# Tuning a minibinder against an Aeromonas phosphopantetheinyl transferase

Target sequence: GVALCAVRPGKGGLGLDLEAWLEEAQARTLWPGIVDEEEWERLAAGAATAGLTLAEGLTLVFSAKESLFKALYPRVGRYFDFLDARWLAMTTQTLTLELKTPLTPALPARWRATLHWQALPGGVISLLAL

Starting binder, 70 residues: MSIRLEELERLAAPADPSTVITVIPADRDPEDVAPPGGEPVSVSVPDGFEVDGDPEDFTPDDVRALLEAR

Predicted structure:
């Protein structure tokens, strides 16, 4: 198999993720493990502003949270729950996540990161460069 | 489903102009393609996606060349 690899000369936190689009039925089953109820209730509208369906929006949030986990892992030293972060805003090119709980003294609750994303024919790729 | 590496520039450049995205073998250590002091991250490409490019050809010098071309 193969992998995509993002690489840069400096350090700061780098995350990359690639996900196949969820089907609508999958999204309606899987969402409680990915987003909380407040996030879910806003997701269709947020996804629409980004040009995405509800299922595509959930896929994007999942991918963004994976990229966040990867970017923060060197600072945190452990993976943390999808529900420890929430999505705040989507555009056609970006997604902003916020921590719901402190992870370290330097990563308090309400700390925010903005990720870039790109739709592909079969899925979505997200990148966070801190 | 096809992923063209050159199209991923639209993702990488706005996020961080010093970041390049390439393809490597899934079992390769991404640290082997990073320049000294650099930062890599990888994700396995799932079944059903195809990526252009030859994963055995990419080196740290290729990273430097891509950055210089920007």
């Amino acid at each position: 198999g193969v992998a995509l690899c993002a690489v840069r000369p400096g350090k700061g936190g780098l995350g990359l993720d690639l996900e196949a689009w969820l089907e609508e039925a999958q999204a309606r089953t899987l969402w409680p493990g990915i987003v909380d109820e407040e996030e879910w209730e806003r997701l269709a509208a947020g996804a629409a502003t980004a040009g995405l369906t509800l299922a595509e929006g959930l896929t994007l949030v999942f991918s963004a949270k994976e990229s966040l986990f990867k970017a923060l892992y060197p600072r945190v030293g452990r993976y943390f729950d999808f529900l420890d972060a929430r999505w705040l805003a989507m555009t056609t090119q970006t997604l902003t996540l916020e921590l719901k709980t402190p992870l370290t003294p330097a990563l308090p609750a309400r700390w925010r990161a903005t990720l870039h994303w790109q739709a592909l024919p079969g899925g979505v790729i997200s990148l966070l460069a801190l | 489903m096809s992923i063209r590496l050159e199209e991923l520039e639209r993702l990488a450049a706005p996020a961080d102009p010093s970041t390049v995205i390439t393809v490597i073998p899934a079992d390769r250590d991404p640290e082997d393609v990073a320049p000294p002091g650099g930062e890599p991250v990888s994700v396995s490409v799932p079944d059903g996606f195809e990526v252009d490019g030859d994963p055995e050809d990419f080196t740290p010098d290729d990273v430097r060349a891509l950055l210089e071309a920007r």

The target is a 4'-phosphopantetheinyl transferase family protein from Aeromonas, or possibly one domain of it. The site centres on its first strand, V2 to R8, which pairs with the binder's second and third strands. A glycine-rich loop leads from there to target L14 through L18, and the binder's first helix lies across a sheet surface that includes target H116, I125 and L127.

Every structure and binding outcome here is a model's prediction about the interface, and none is measured. Each variant is built on the best design so far, the incumbent.

## Variant 1: I21K and E39W

Applied to this binder, I21K and E39W are predicted to be highly detrimental to binding. Binder E39 forms a salt bridge with target R8 and hydrogen bonds to the backbone of G12, G13 and L14. Tryptophan gives these up to lie against target V7, R8 and P9. Lysine at 21 also loosens a hydrophobic contact with target A6, so either substitution could be costly. The starting design remains the incumbent.

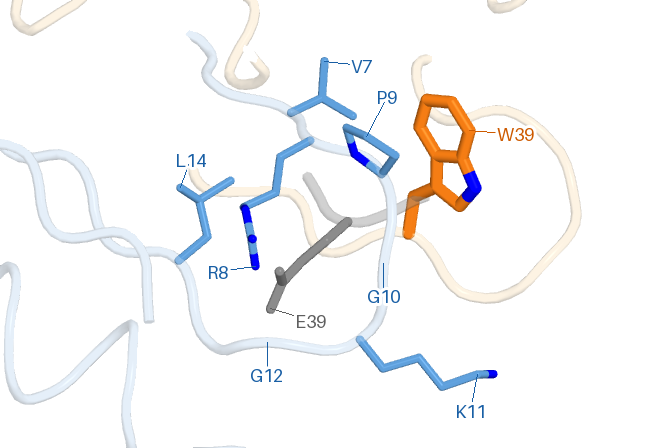
E39W, with the old side chain in gray, the new one in orange and target residues V7 through G12 and L14 in blue. The close-ups each come from a single predicted structure, whose polar contacts are dashed; some don't hold up in repeat predictions, and the text doesn't count them.

## Variant 2: E39H and V45W

The E39H and V45W mutant is expected to bind less avidly than the incumbent. Histidine reaches target P9 and the G10 backbone but loses the glutamate's network. At binder position 45, valine pairs with the backbone of target V2 and nestles among V2, A3 and L18, whereas tryptophan keeps only the A3 contact. Neither substitution is kept.

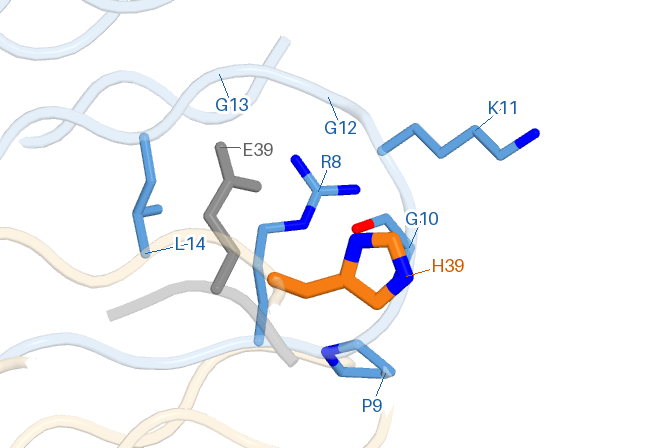
E39H beside target residues R8 through L14.

## Variant 3: A34I

With A34I present, binding appears diminished in the model. The larger loop residue settles against target V7, which alanine only grazes, but binder V63 loses its own contact with V7. The isoleucine may simply displace an existing interaction, and alanine stays.

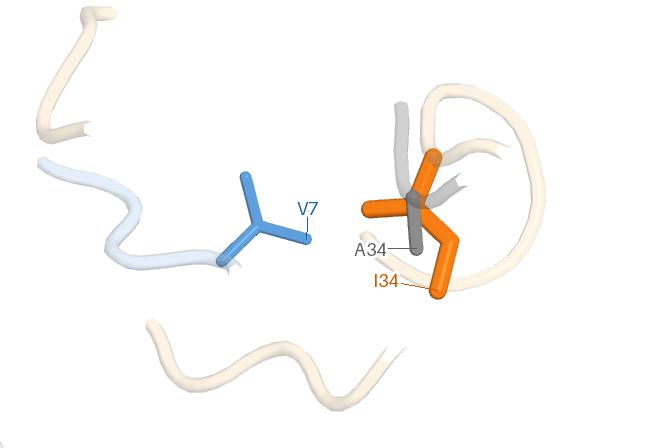
A34I next to target V7.

## Variant 4: V41W

The V41W variant is predicted to associate far less readily than the incumbent. Binder V41 fits against target L14, G15, L16 and K70. Tryptophan preserves the backbone pairing with target A6, but of those four neighbours it holds only K70, and nearby binder residues E39 and V43 lose contacts too. The space is probably too tight for an indole ring, and the substitution is dropped.

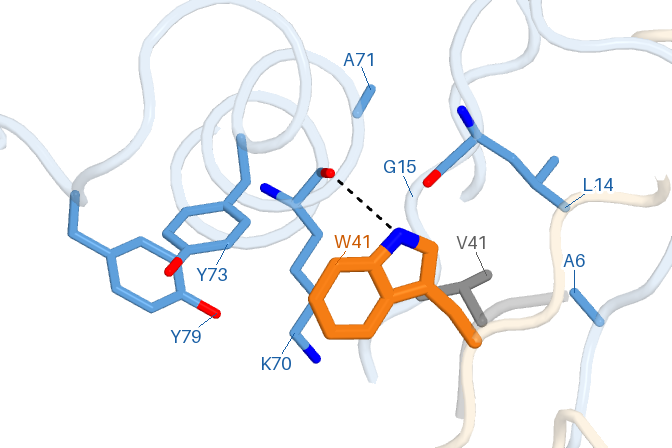
V41W among target A6, L14, G15, K70, A71, Y73 and Y79.

## Variant 5: V23A

Compared with the incumbent, V23A produces roughly equivalent predicted binding. Shortening this second-strand side chain weakens its contact with target V2, while binder V51 shifts from target L4 to V2, perhaps compensating. With no clear gain, valine stays.

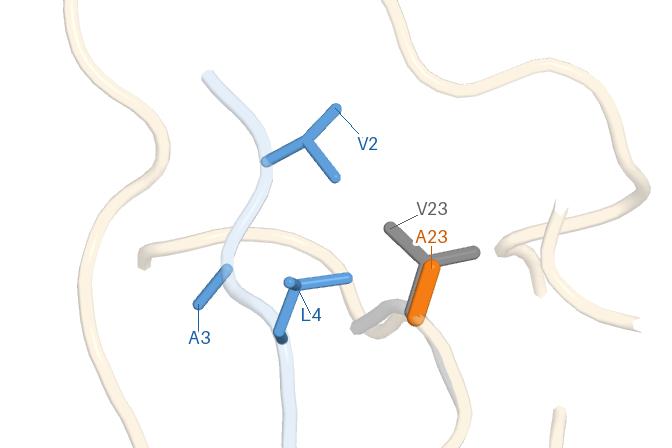
V23A near target V2, A3 and L4.

## Variant 6: T22I

From what the model says, T22I likely enhances binding. Both residues pair with the backbone of target C5, but isoleucine also rests against that cysteine, whose fairly nonpolar side chain plausibly prefers a hydrocarbon neighbour to a hydroxyl. Farther away, binder G37 gains a backbone hydrogen bond with target G10. T22I is carried forward in a new incumbent.

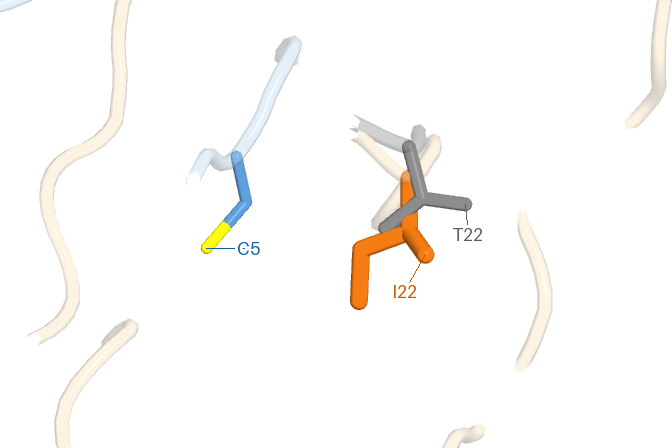
T22I alongside target C5.

## Variant 7: D16W and V43F

Together, D16W and V43F are predicted to harm binding severely. Binder D16 forms a salt bridge with target R8, which tryptophan abandons for H116 and L127. Binder L11 meanwhile loses its hold on target I125 and L127, possibly crowded out. Phenylalanine at 43 keeps its strand pairing and trades packing against target D17 for L4. The two effects cannot be separated, and both substitutions are discarded.

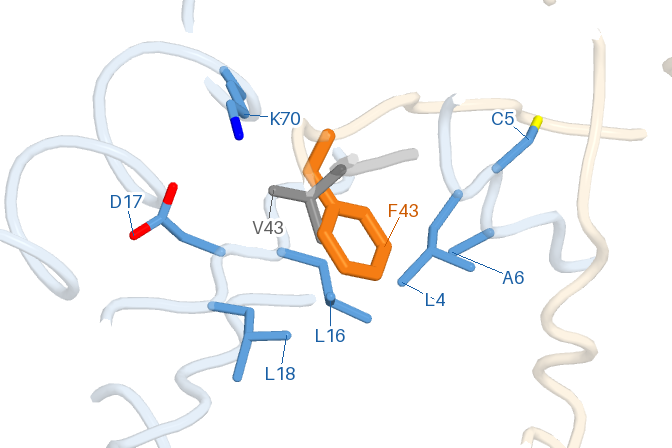
V43F with target L4 through A6, L16 through L18 and K70.

## Variant 8: P14R and V43T

The P14R and V43T mutant should, by prediction, bind more avidly than the incumbent. In the binder's first helix, proline touches target H116; arginine instead reaches Q93 and hydrogen bonds to Q118 and the W117 backbone. Threonine at 43, similar in shape to valine, stays against target L16 and D17 and adds a hydrogen bond to the L18 backbone. Either set of polar contacts could explain the gain, and both substitutions join the incumbent.

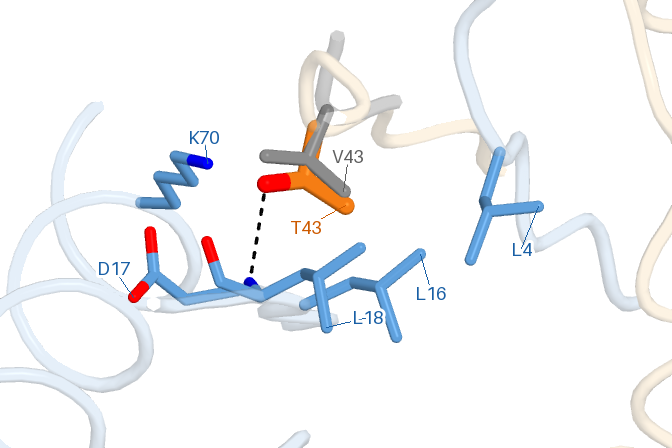
V43T with target L4, L16, D17, L18 and K70.

## Variant 9: P25V and S44F

In the presence of P25V and S44F, modelled binding appears greatly diminished. Both positions only skim the target before and after, so their own contacts do not explain the drop. However, binder I22, V23 and I24 lose their packing against target C5, V2 and A3 respectively, suggesting that the second strand sits less well. The incumbent stands.

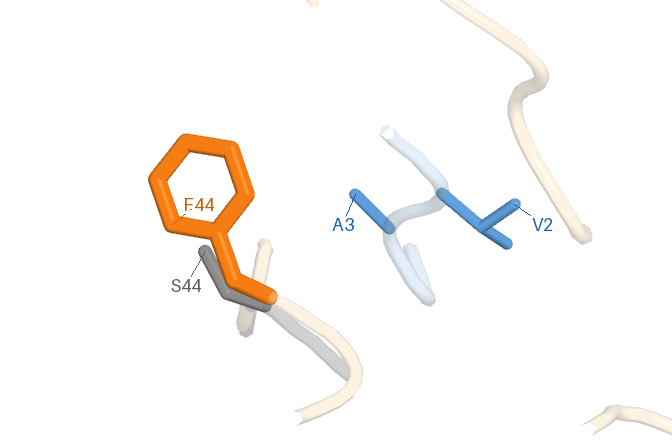
S44F near target V2 and A3.

## Variant 10: V20I

The V20I variant is expected to associate about as readily as the incumbent. Isoleucine retains the backbone hydrogen bond with target V7 but loses valine's close packing there, which suggests that this packing contributes little. The substitution is not adopted.

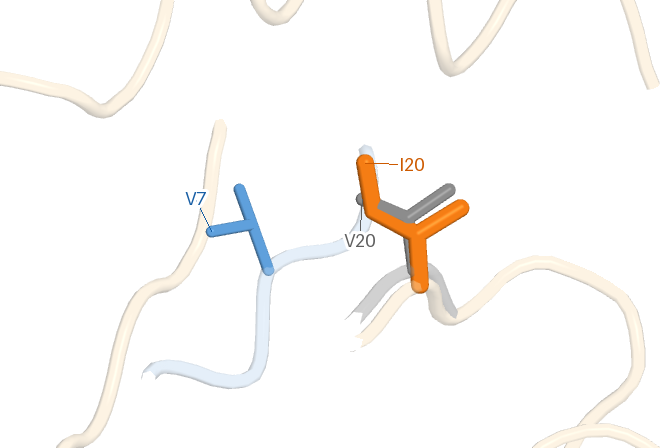
V20I beside target V7.

## Variant 11: V20L and P40Y

Set against the incumbent, V20L with P40Y produces looser predicted binding. Leucine, like isoleucine before it, keeps only the backbone pairing with target V7, and tyrosine at 40 makes little contact, as does proline. Nearby, binder G37 and G38 lose hydrogen bonds to target G10 and K11. Other contacts form, but a rearranged binder loop may account for the cost. Neither substitution goes forward.

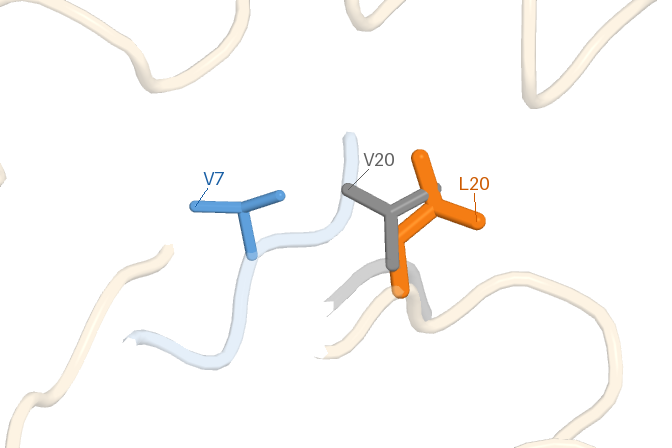
V20L beside target V7.

## Variant 12: I22M and S42I

According to the model, I22M with S42I likely diminishes binding. Methionine keeps the contacts with target C5 and extends to V7. Isoleucine at 42 still touches target C5 but lacks serine's backbone hydrogen bond to K70, and binder E39 loses its salt bridge with target R8. Those polar losses may outweigh the added packing. The incumbent is unchanged.

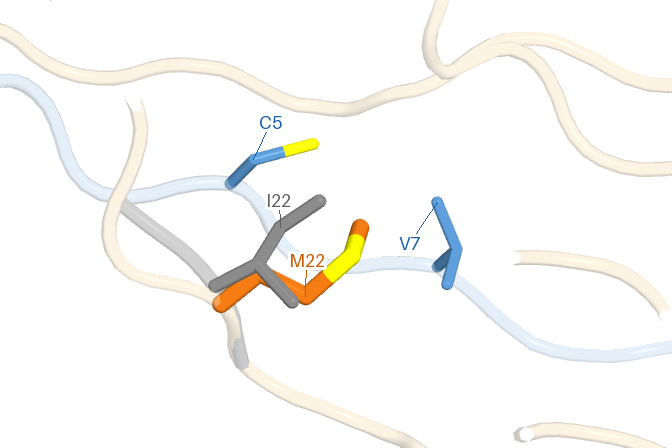
I22M with target C5 and V7.

## Variant 13: S44A

In this binder, S44A is predicted to be essentially neutral for binding. Serine and alanine both sit at the fringe of target V2, A3 and L18, so the hydroxyl seems to do little at the interface. Serine is retained.

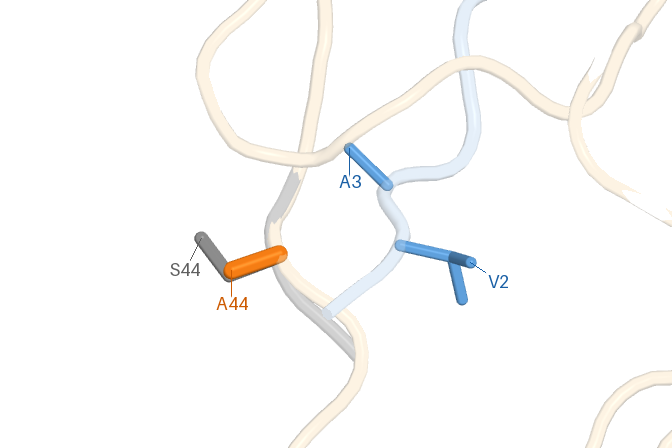
S44A near target V2 and A3.

## Variant 14: E7L

The E7L mutant is expected to bind much as the incumbent does. By this stage binder E7 only brushes target L120, and leucine does no more than brush Q118 and L120. This helix position is probably too peripheral to reward a hydrophobic side chain, and glutamate stays.

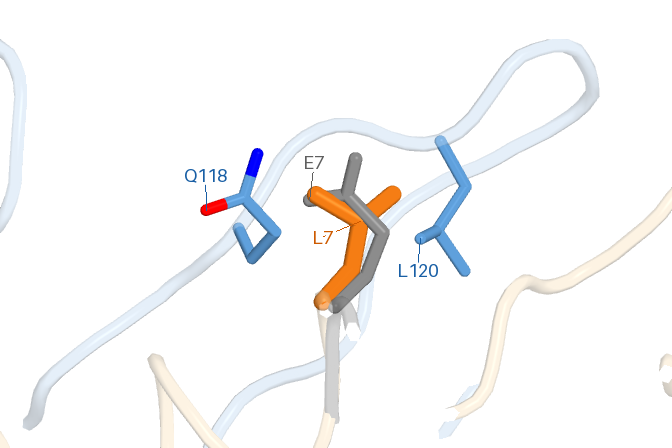
E7L near target Q118 and L120.

## Variant 15: I22M and E39Y

With I22M and E39Y in place, predicted binding appears diminished. Methionine again adds contact with target V7. Tyrosine keeps the backbone pairing with target R8 and reaches A71 and P74, but sacrifices the salt bridge and the hydrogen bonds to G12, G13 and L14. A neutral ring seems a poor replacement for the carboxylate, though methionine may share the blame. Both are left behind.

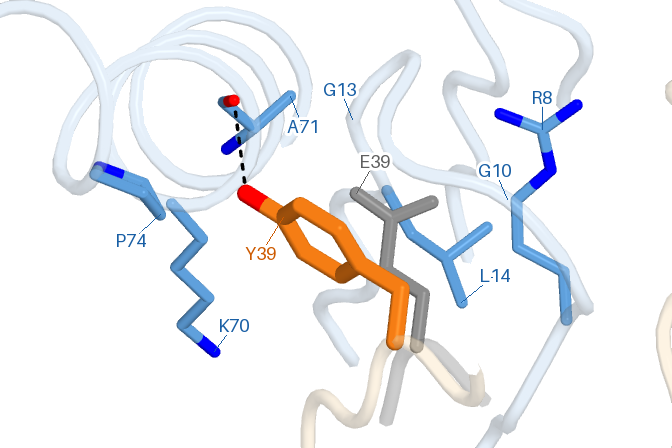
E39Y among target R8, G10, G13, L14, K70, A71 and P74.

## Variant 16: M1N and P40A

The variant carrying M1N and P40A is predicted to associate more readily than the incumbent. Asparagine keeps methionine's contact with target P121 but not G122, and alanine at 40 remains as marginal as proline, so direct contacts offer no clear explanation. Removing the proline may let the neighbouring backbone resettle: binder G38 now pairs with target P9 and binder E39 lies against target R8, although some nearby hydrogen bonds disappear. Both substitutions are kept.

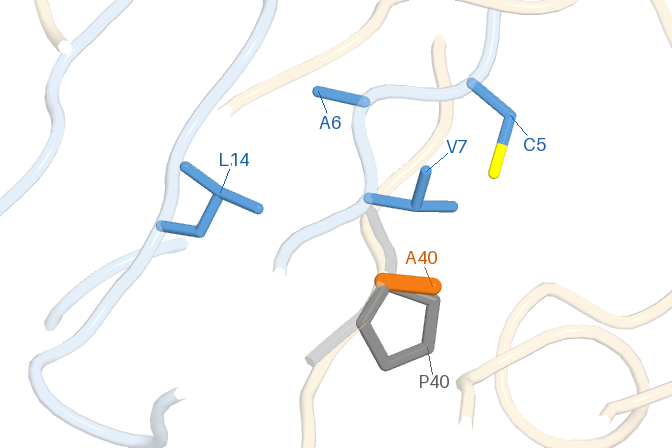
P40A near target C5, A6, V7 and L14.

## The final design

The best design is variant 16, which carries M1N, P14R, T22I, P40A and V43T. It is predicted to bind far better than the starting design, and the model is confident in its interface.

Final sequence: NSIRLEELERLAARADPSTVIIVIPADRDPEDVAPPGGEAVSTSVPDGFEVDGDPEDFTPDDVRALLEAR

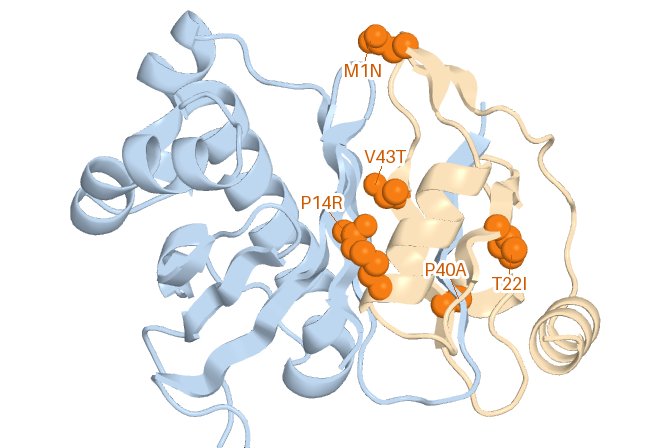
The whole final complex, with the target in pale blue, the binder in pale orange and the side chains that differ from the start as orange spheres.

## What this target wants from a binder

The predictions favor a binder that pairs with both edges of the target's first strand, using the backbones of positions 20, 22, 24 and 26 on one side and 39, 41, 43 and 45 on the other. Compact, branched side chains suit the middle of this arrangement. The clearest evidence comes from single substitutions: isoleucine outperforms threonine at binder position 22, beside target C5, and valine far outperforms tryptophan at 41.

Around this core, the favored design places acidic residues at binder positions 16 and 39 to meet target R8, with the glutamate at 39 also engaging the glycine-rich loop. Binder L8, L11 and A15 provide nonpolar cover for target I125 and L127. Hydrogen bond donors at binder positions 14 and 43, arginine and threonine, are favored as a pair, as are asparagine at 1 and alanine at 40.

The main thing to avoid is aromatic bulk along the binder's third strand and just beyond it. Every variant with a new aromatic ring between positions 39 and 45 has weaker predicted binding, although only V41W is tested alone. Isoleucine at 34 is also disfavored, while V20I, V23A, S44A and E7L each make little predicted difference.